# Side-chain replacements in a minibinder against a bacterial DUF2188 protein

The target is a bacterial DUF2188 domain-containing protein: MPWTKDDFPPSMKNLMKPVRDKAIEIANALLEEGREEGSAIAIATAKAEEWAENRGKKVKKESDSEK

The starting design is a minibinder of 94 residues: SKEFYRIVRAFWNLVDRYDEAVKRGGGDFERLEREAKNLLKVIKKEIKRLKKLVKQATDPKERKELKYYYAAAKSYYELALELLEEIRAAKAAQ

This is the structural model for those sequences.
Amino acid sequence: MPWTKDDFPPSMKNLMKPVRDKAIEIANALLEEGREEGSAIAIATAKAEEWAENRGKKVKKESDSEK
Amino acid sequence: SKEFYRIVRAFWNLVDRYDEAVKRGGGDFERLEREAKNLLKVIKKEIKRLKKLVKQATDPKERKELKYYYAAAKSYYELALELLEEIRAAKAAQ
């Protein structure tokens, strides 16, 4: 089942929305390719985070990450 | 949309190769630039294809899904433009 902006893995919950949207898109593309769900989520999250980090973008929400 | 997901995979592959080249302090930025330009053409073609499919769709669920892919494809066009500009800046800095 493809992930959406309203229904995404819990592991993506703390990502800033621009980063999370990209992780969702990557995960869905990997699922369409036939990748196992857990692997698709892990790969997609890492790629989106790396993309943001390399460009000086905020990766995770501050208010969520404080507690 | 198989065509949309191929674009997503191609874009992120290109990002990975660009980011790796930057980390190494060099790479074939001219090739990366050519690939980014080609990707922009592919995305534009997909945007046109999806626009036509949205107009033709009669099932509301199918139309909503196609509109999502259409909007996402337009977003990837903007991302690919940004990547192209990054590659050009990196090429100029060599």

The site is mostly helical, with nonpolar surface at target I26, A29 and W51 among many charged residues, and the binder meets it with helices 1 and 3. All structures and binding changes here are computed predictions, not measurements.

1. What does D19->S/K23->I do in binder helix 1? Result: Predicted binding is far weaker than for the starting design. Binder D19 hydrogen-bonds to target N54 and forms a salt bridge with R55, while binder K23 pairs with target E50. Neither new side chain is charged, which may explain why the variant cannot be placed reliably on the target.

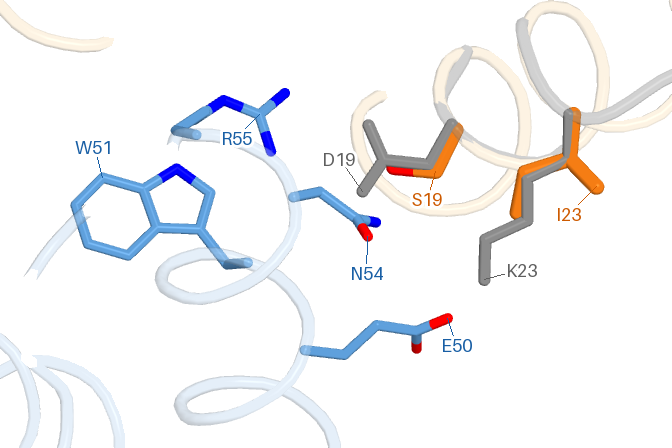
D19->S/K23->I overlaid on the earlier pose, with old side chains in gray, new ones in orange, and target E50, W51, N54 and R55 in blue. These views use one predicted model apiece and draw its polar contacts as dashes; the description keeps to bonds found in a majority of the models.

2. How does Y5->N/Y76->R fare? Result: It ranks far lower. In helix 1, binder Y5 lies against target N28, A29 and E32; in helix 3, Y76 rests on target E25 and hydrogen-bonds to it. The variant's position is uncertain, so blaming the loss of these broad aromatic surfaces is an inference.

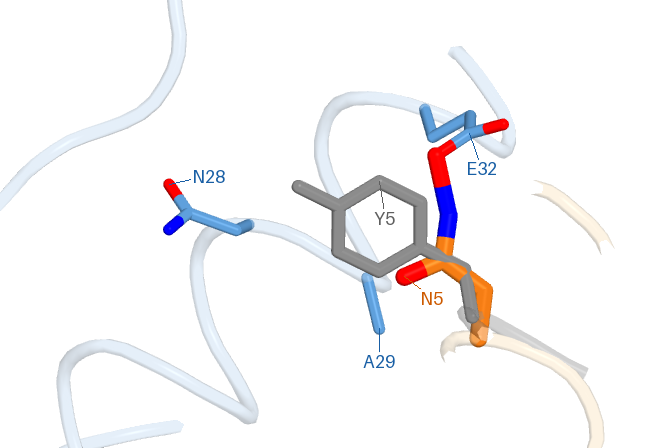
Y5->N beside target N28, A29 and E32.

3. What about Y5->E/E86->D? Result: The pair is predicted to be strongly deleterious. No dependable complex emerges, but glutamate at position 5 would put a negative charge near target E32. In helix 3, the shorter aspartate may not reach target R55, the salt-bridge partner of binder E86.

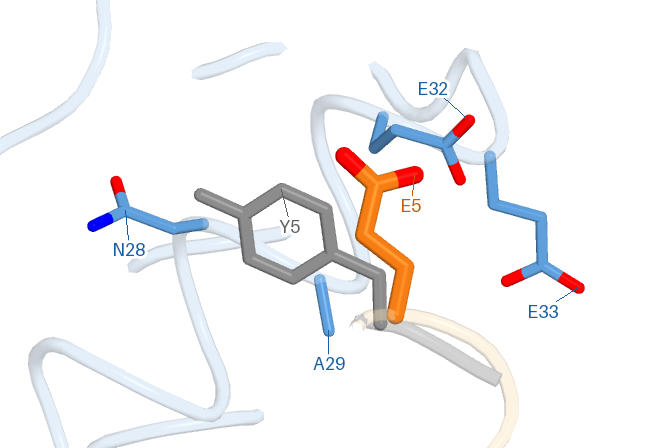
Y5->E overlaid on the earlier pose, near target N28, A29, E32 and E33.

4. What follows from R9->Y/Y76->N? Result: Predicted binding is weaker. Binder R9, in helix 1, hydrogen-bonds to the backbone of target A29, forms a salt bridge with E32 and leans on E33, whereas Y9 makes no lasting contact. Binder N76 keeps the hydrogen bond to target E25 but loses the ring's packing. New contacts elsewhere, including binder F4 against target E25, apparently do not compensate.

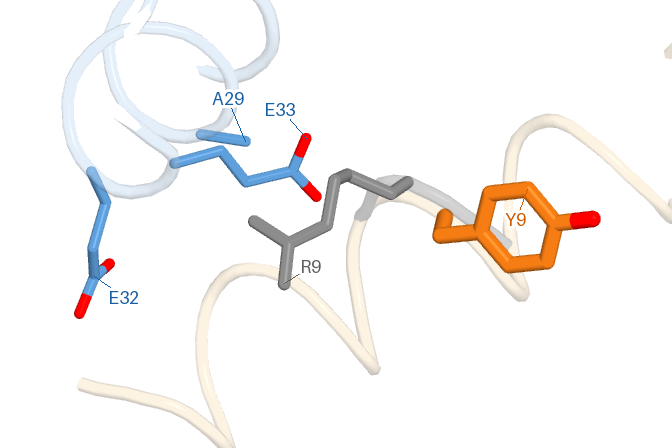
R9->Y with target A29, E32 and E33.

5. Where does Y5->E/A73->L rank? Result: Far lower than the starting design. Binder A73, in helix 3, has no regular target contact, and the variant's placement is too uncertain to show what leucine does there. Trading the Y5 ring for an acid beside target E32 is again a plausible cause.

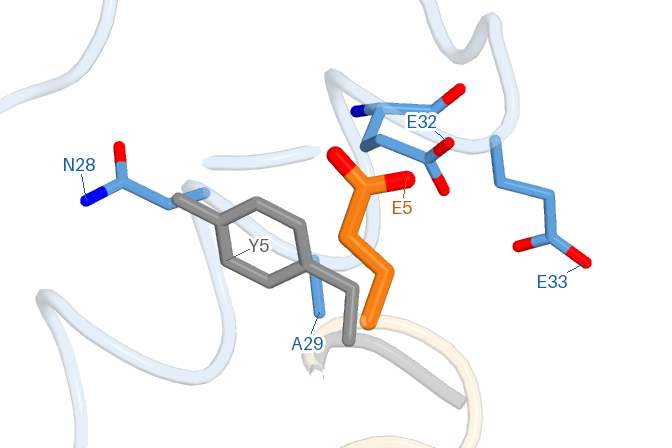
Y5->E superimposed on the earlier pose, with target N28, A29, E32 and E33.

6. What is the effect of D19->E/L79->I? Result: It is predicted to destabilize the complex greatly. Glutamate lengthens the acid that meets target N54 and R55, and isoleucine moves the branch point of a helix 3 side chain that lies against target K22. With no trustworthy bound structure, one can only infer that shape matters even when charge and hydrophobicity are preserved.

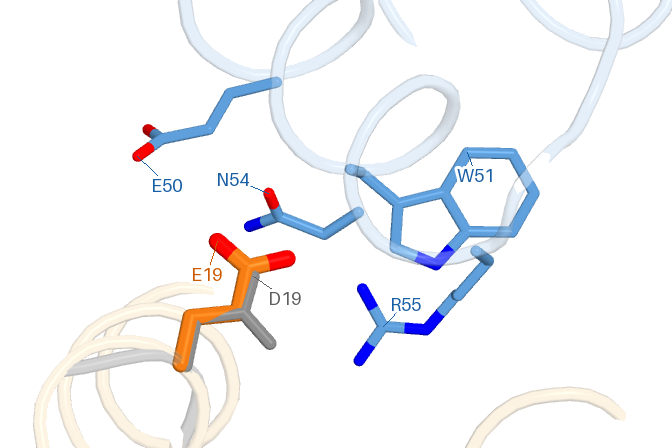
D19->E overlaid on the earlier pose, near target E50, W51, N54 and R55.

7. How does helix 3 respond to Y76->R/L79->V? Result: Predicted binding is much weaker. Arginine could in principle pair with target E25, but it lacks the ring that rests there, and valine has less reach toward target K22 than leucine. Lost packing is a reasonable guess, although the variant has no clear binding position.

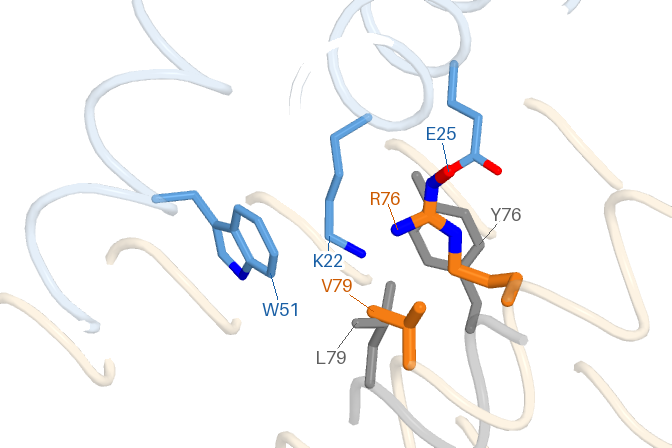
Y76->R/L79->V with target K22, E25 and W51.

8. What happens with R9->H/D19->L? Result: These replacements are predicted to be highly deleterious. Histidine is shorter than arginine and mostly neutral, and leucine is nonpolar, so the salt bridges to target E32 and R55 probably disappear. The modelled complex is too uncertain to confirm this.

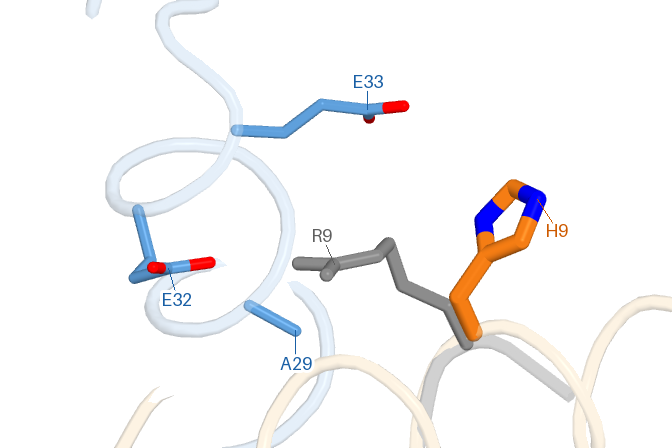
R9->H superimposed on the earlier pose, beside target A29, E32 and E33.

9. How does Y5->K/R9->L compare? Result: It ranks much lower. Binder K5 lies against target A29, E32 and E33 without forming a salt bridge, and the contact with N28 is gone. Binder L9 only grazes target L30 and E33, and binder Y76 loses its hydrogen bond to target E25. Simply having a positive charge near these acids seems insufficient.

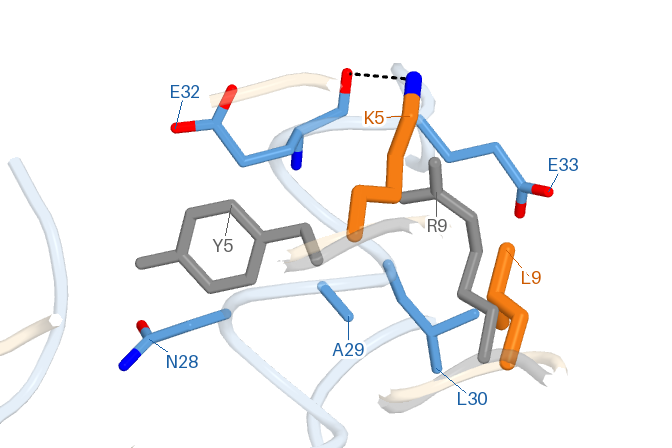
Y5->K/R9->L with target N28, A29, L30, E32 and E33.

10. What does K2->S/Y5->E do at the start of helix 1? Result: Predicted binding is far weaker, and the starting design remains the best design so far. Binder K2 only brushes target E32, and the variant cannot be positioned with confidence. Y5->E has now fared badly with three different partners, which implicates it without isolating it.

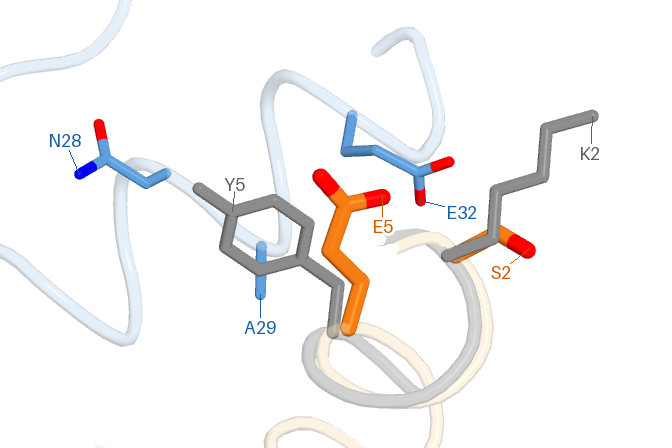
K2->S/Y5->E overlaid on the earlier pose, near target N28, A29 and E32.

11. What about E65->Q/S75->D in helix 3? Result: The pair is predicted to be beneficial, and both replacements are carried forward in the new best design so far. One removes a negative charge and the other adds one. Neither position touches the target consistently before or after, so the contacts do not explain the gain.

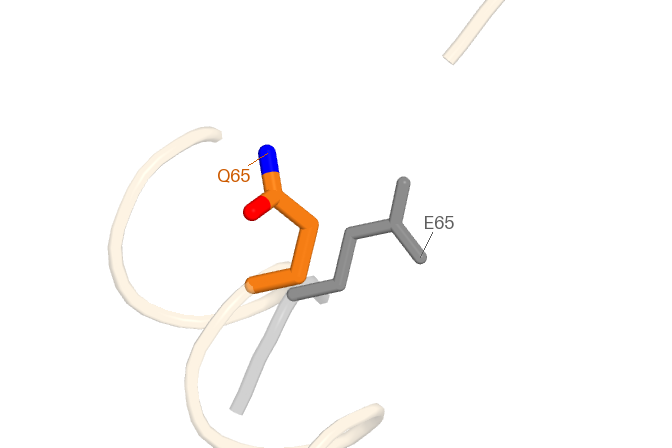
E65->Q, with no target residue close enough to be drawn.

12. How does Y5->F/L79->R fare? Result: It ranks far lower than the new best design so far. Binder F5 keeps the tyrosine's packing on target N28, A29 and E32. Binder L79 lies against target K22 and W51; R79 gains a salt bridge to target E25, but leaves W51 and brings its positive charge close to K22. Binder R9 also loses its bonds to target A29 and E32, and together these costs may outweigh the new bridge.

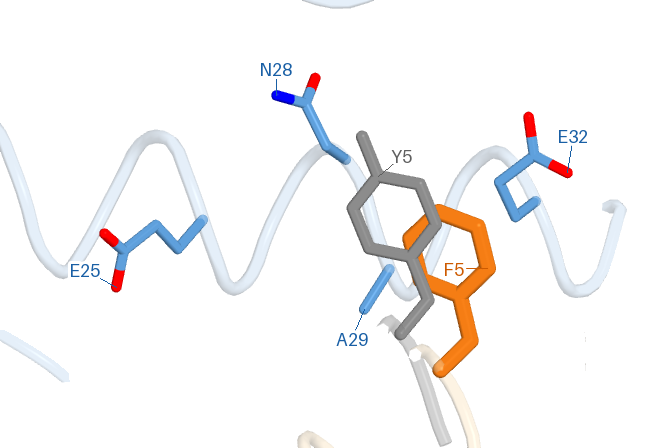
Y5->F beside target E25, N28, A29 and E32.

13. What follows from Y5->M/E86->D? Result: A large destabilization of the complex is predicted. Flexible methionine may cover target N28, A29 and E32 less well than a flat ring, and aspartate shortens the reach to target R55. Both explanations are tentative, because no reliable bound arrangement is found.

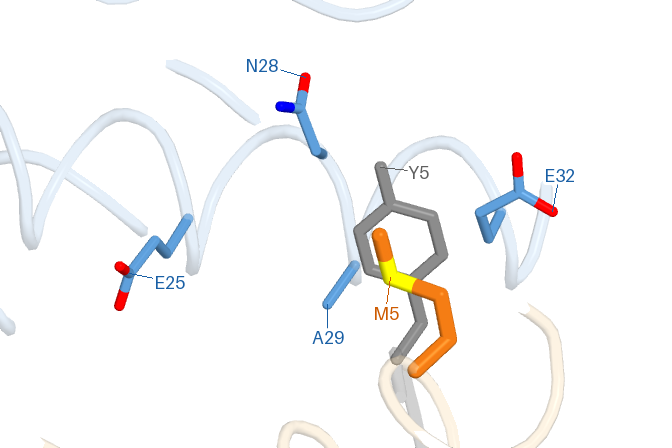
Y5->M with target E25, N28, A29 and E32.

14. And D16->Y/E86->D? Result: Predicted binding is weaker. Binder D16, in helix 1, forms a salt bridge with target K47 despite sitting near the like-charged E50, and binder E86 pairs with target R55. Neither replacement keeps a steady contact, and binder E20 now lies close to target E50. The lost salt bridges probably contribute to the drop.

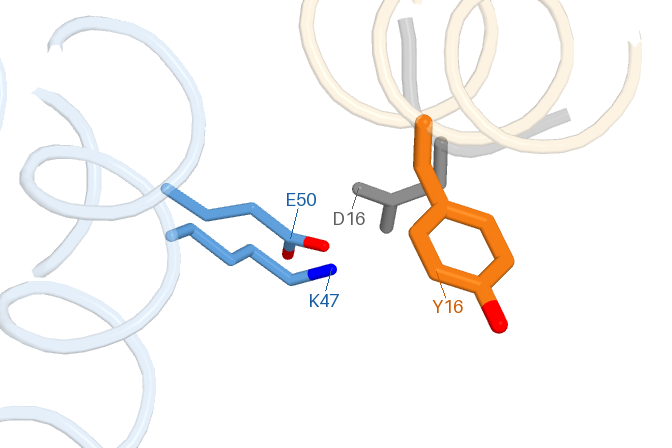
D16->Y with target K47 and E50.

15. What is the effect of K2->E/L32->F? Result: It is predicted to be strongly deleterious. A light touch between binder K2 and target E32 becomes a meeting of negative charges, and binder R9 loses its salt bridge to that same glutamate. Binder position 32, in helix 2, has no steady target contact either way. Repulsion is a plausible cause, though the larger phenylalanine could also disturb the binder's fold.

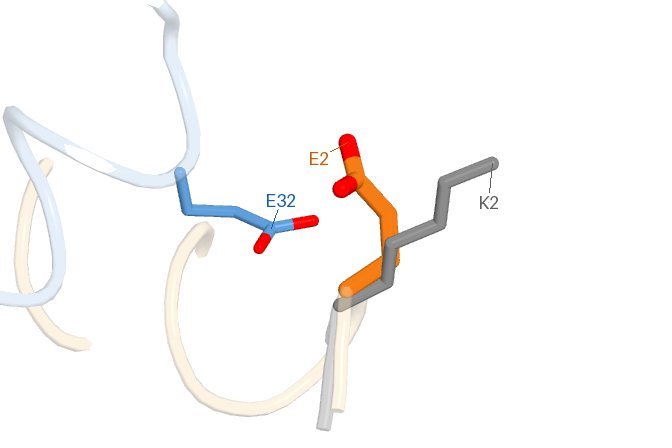
K2->E beside target E32.

16. Where does R9->K/D19->N rank? Result: Much lower than the best design so far. Binder K9 retains the packing on target A29 and E33 and the salt bridge with E32, but not the hydrogen bond to the A29 backbone. Binder N19 merely skims target E50 and N54, losing both the N54 hydrogen bond and the R55 salt bridge. Similar side chains need not make the same bonds.

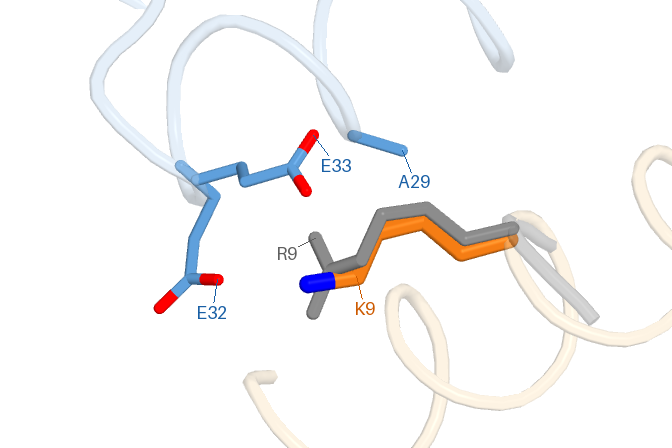
R9->K with target A29, E32 and E33.

17. What does W12->F/Y18->F do in helix 1? Result: Predicted binding is stronger, and both replacements are kept. Binder F12 sits against target K22, I26 and W51 as the tryptophan does, while position 18 still only grazes target R55. New packing appears between binder V8 and target I26, binder D19 and target N54, and binder Y76 and target K22. The smaller ring at position 12 may let the helices settle closer, but neither replacement is tested alone.

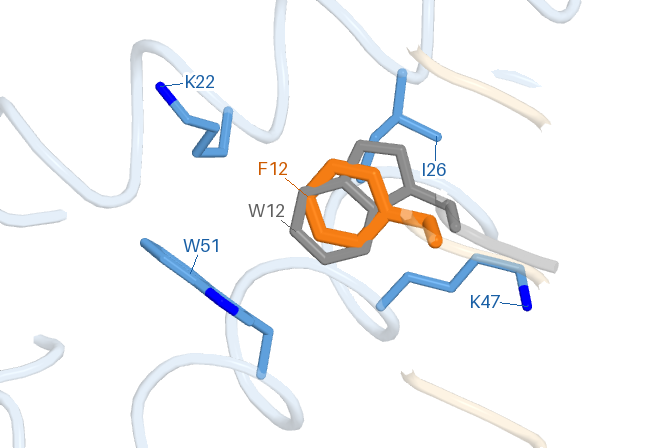
W12->F among target K22, I26, K47 and W51.

The best design overall comes from trial 17, carries W12->F/Y18->F/E65->Q/S75->D, and ranks far higher than the start. In its confidently predicted interface, binder D75 forms a salt bridge with target K22, a contact not seen in trial 11. Binder R9 now pairs with target E33 instead of E32.

Its sequence is: SKEFYRIVRAFFNLVDRFDEAVKRGGGDFERLEREAKNLLKVIKKEIKRLKKLVKQATDPKERKQLKYYYAAAKDYYELALELLEEIRAAKAAQ

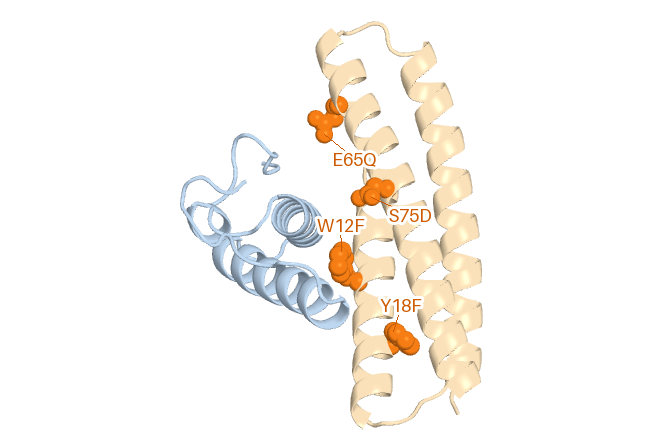
The final complex, with the target in pale blue, the binder in pale orange, and side chains that differ from the start as orange spheres.

What does this target want from a binder? The predictions favor a nonpolar center, with binder V8, F12, V15 and L79 covering the surface around target K22, I26, A29 and W51. Aromatic rings flank it: binder Y5 on target N28, A29 and E32, and binder Y76 on target K22 and E25, where it also supplies a hydrogen bond.

Around that center, they favor complementary charges of suitable length. These are binder R9 for target E32 or E33, binder D16 for target K47, binder D19 for target N54 and R55, binder E86 for target R55, and binder D75 for target K22.

Because every trial pairs two replacements, advice on single positions remains an inference. The predictions argue against removing the rings at binder positions 5 and 76, placing acids at 2 or 5 near target E32, and exchanging leucine at 79 for a beta-branched or positive side chain. They also discourage changing the charge or reach of binder R9, D16, D19 and E86, since every variant that does so ranks lower.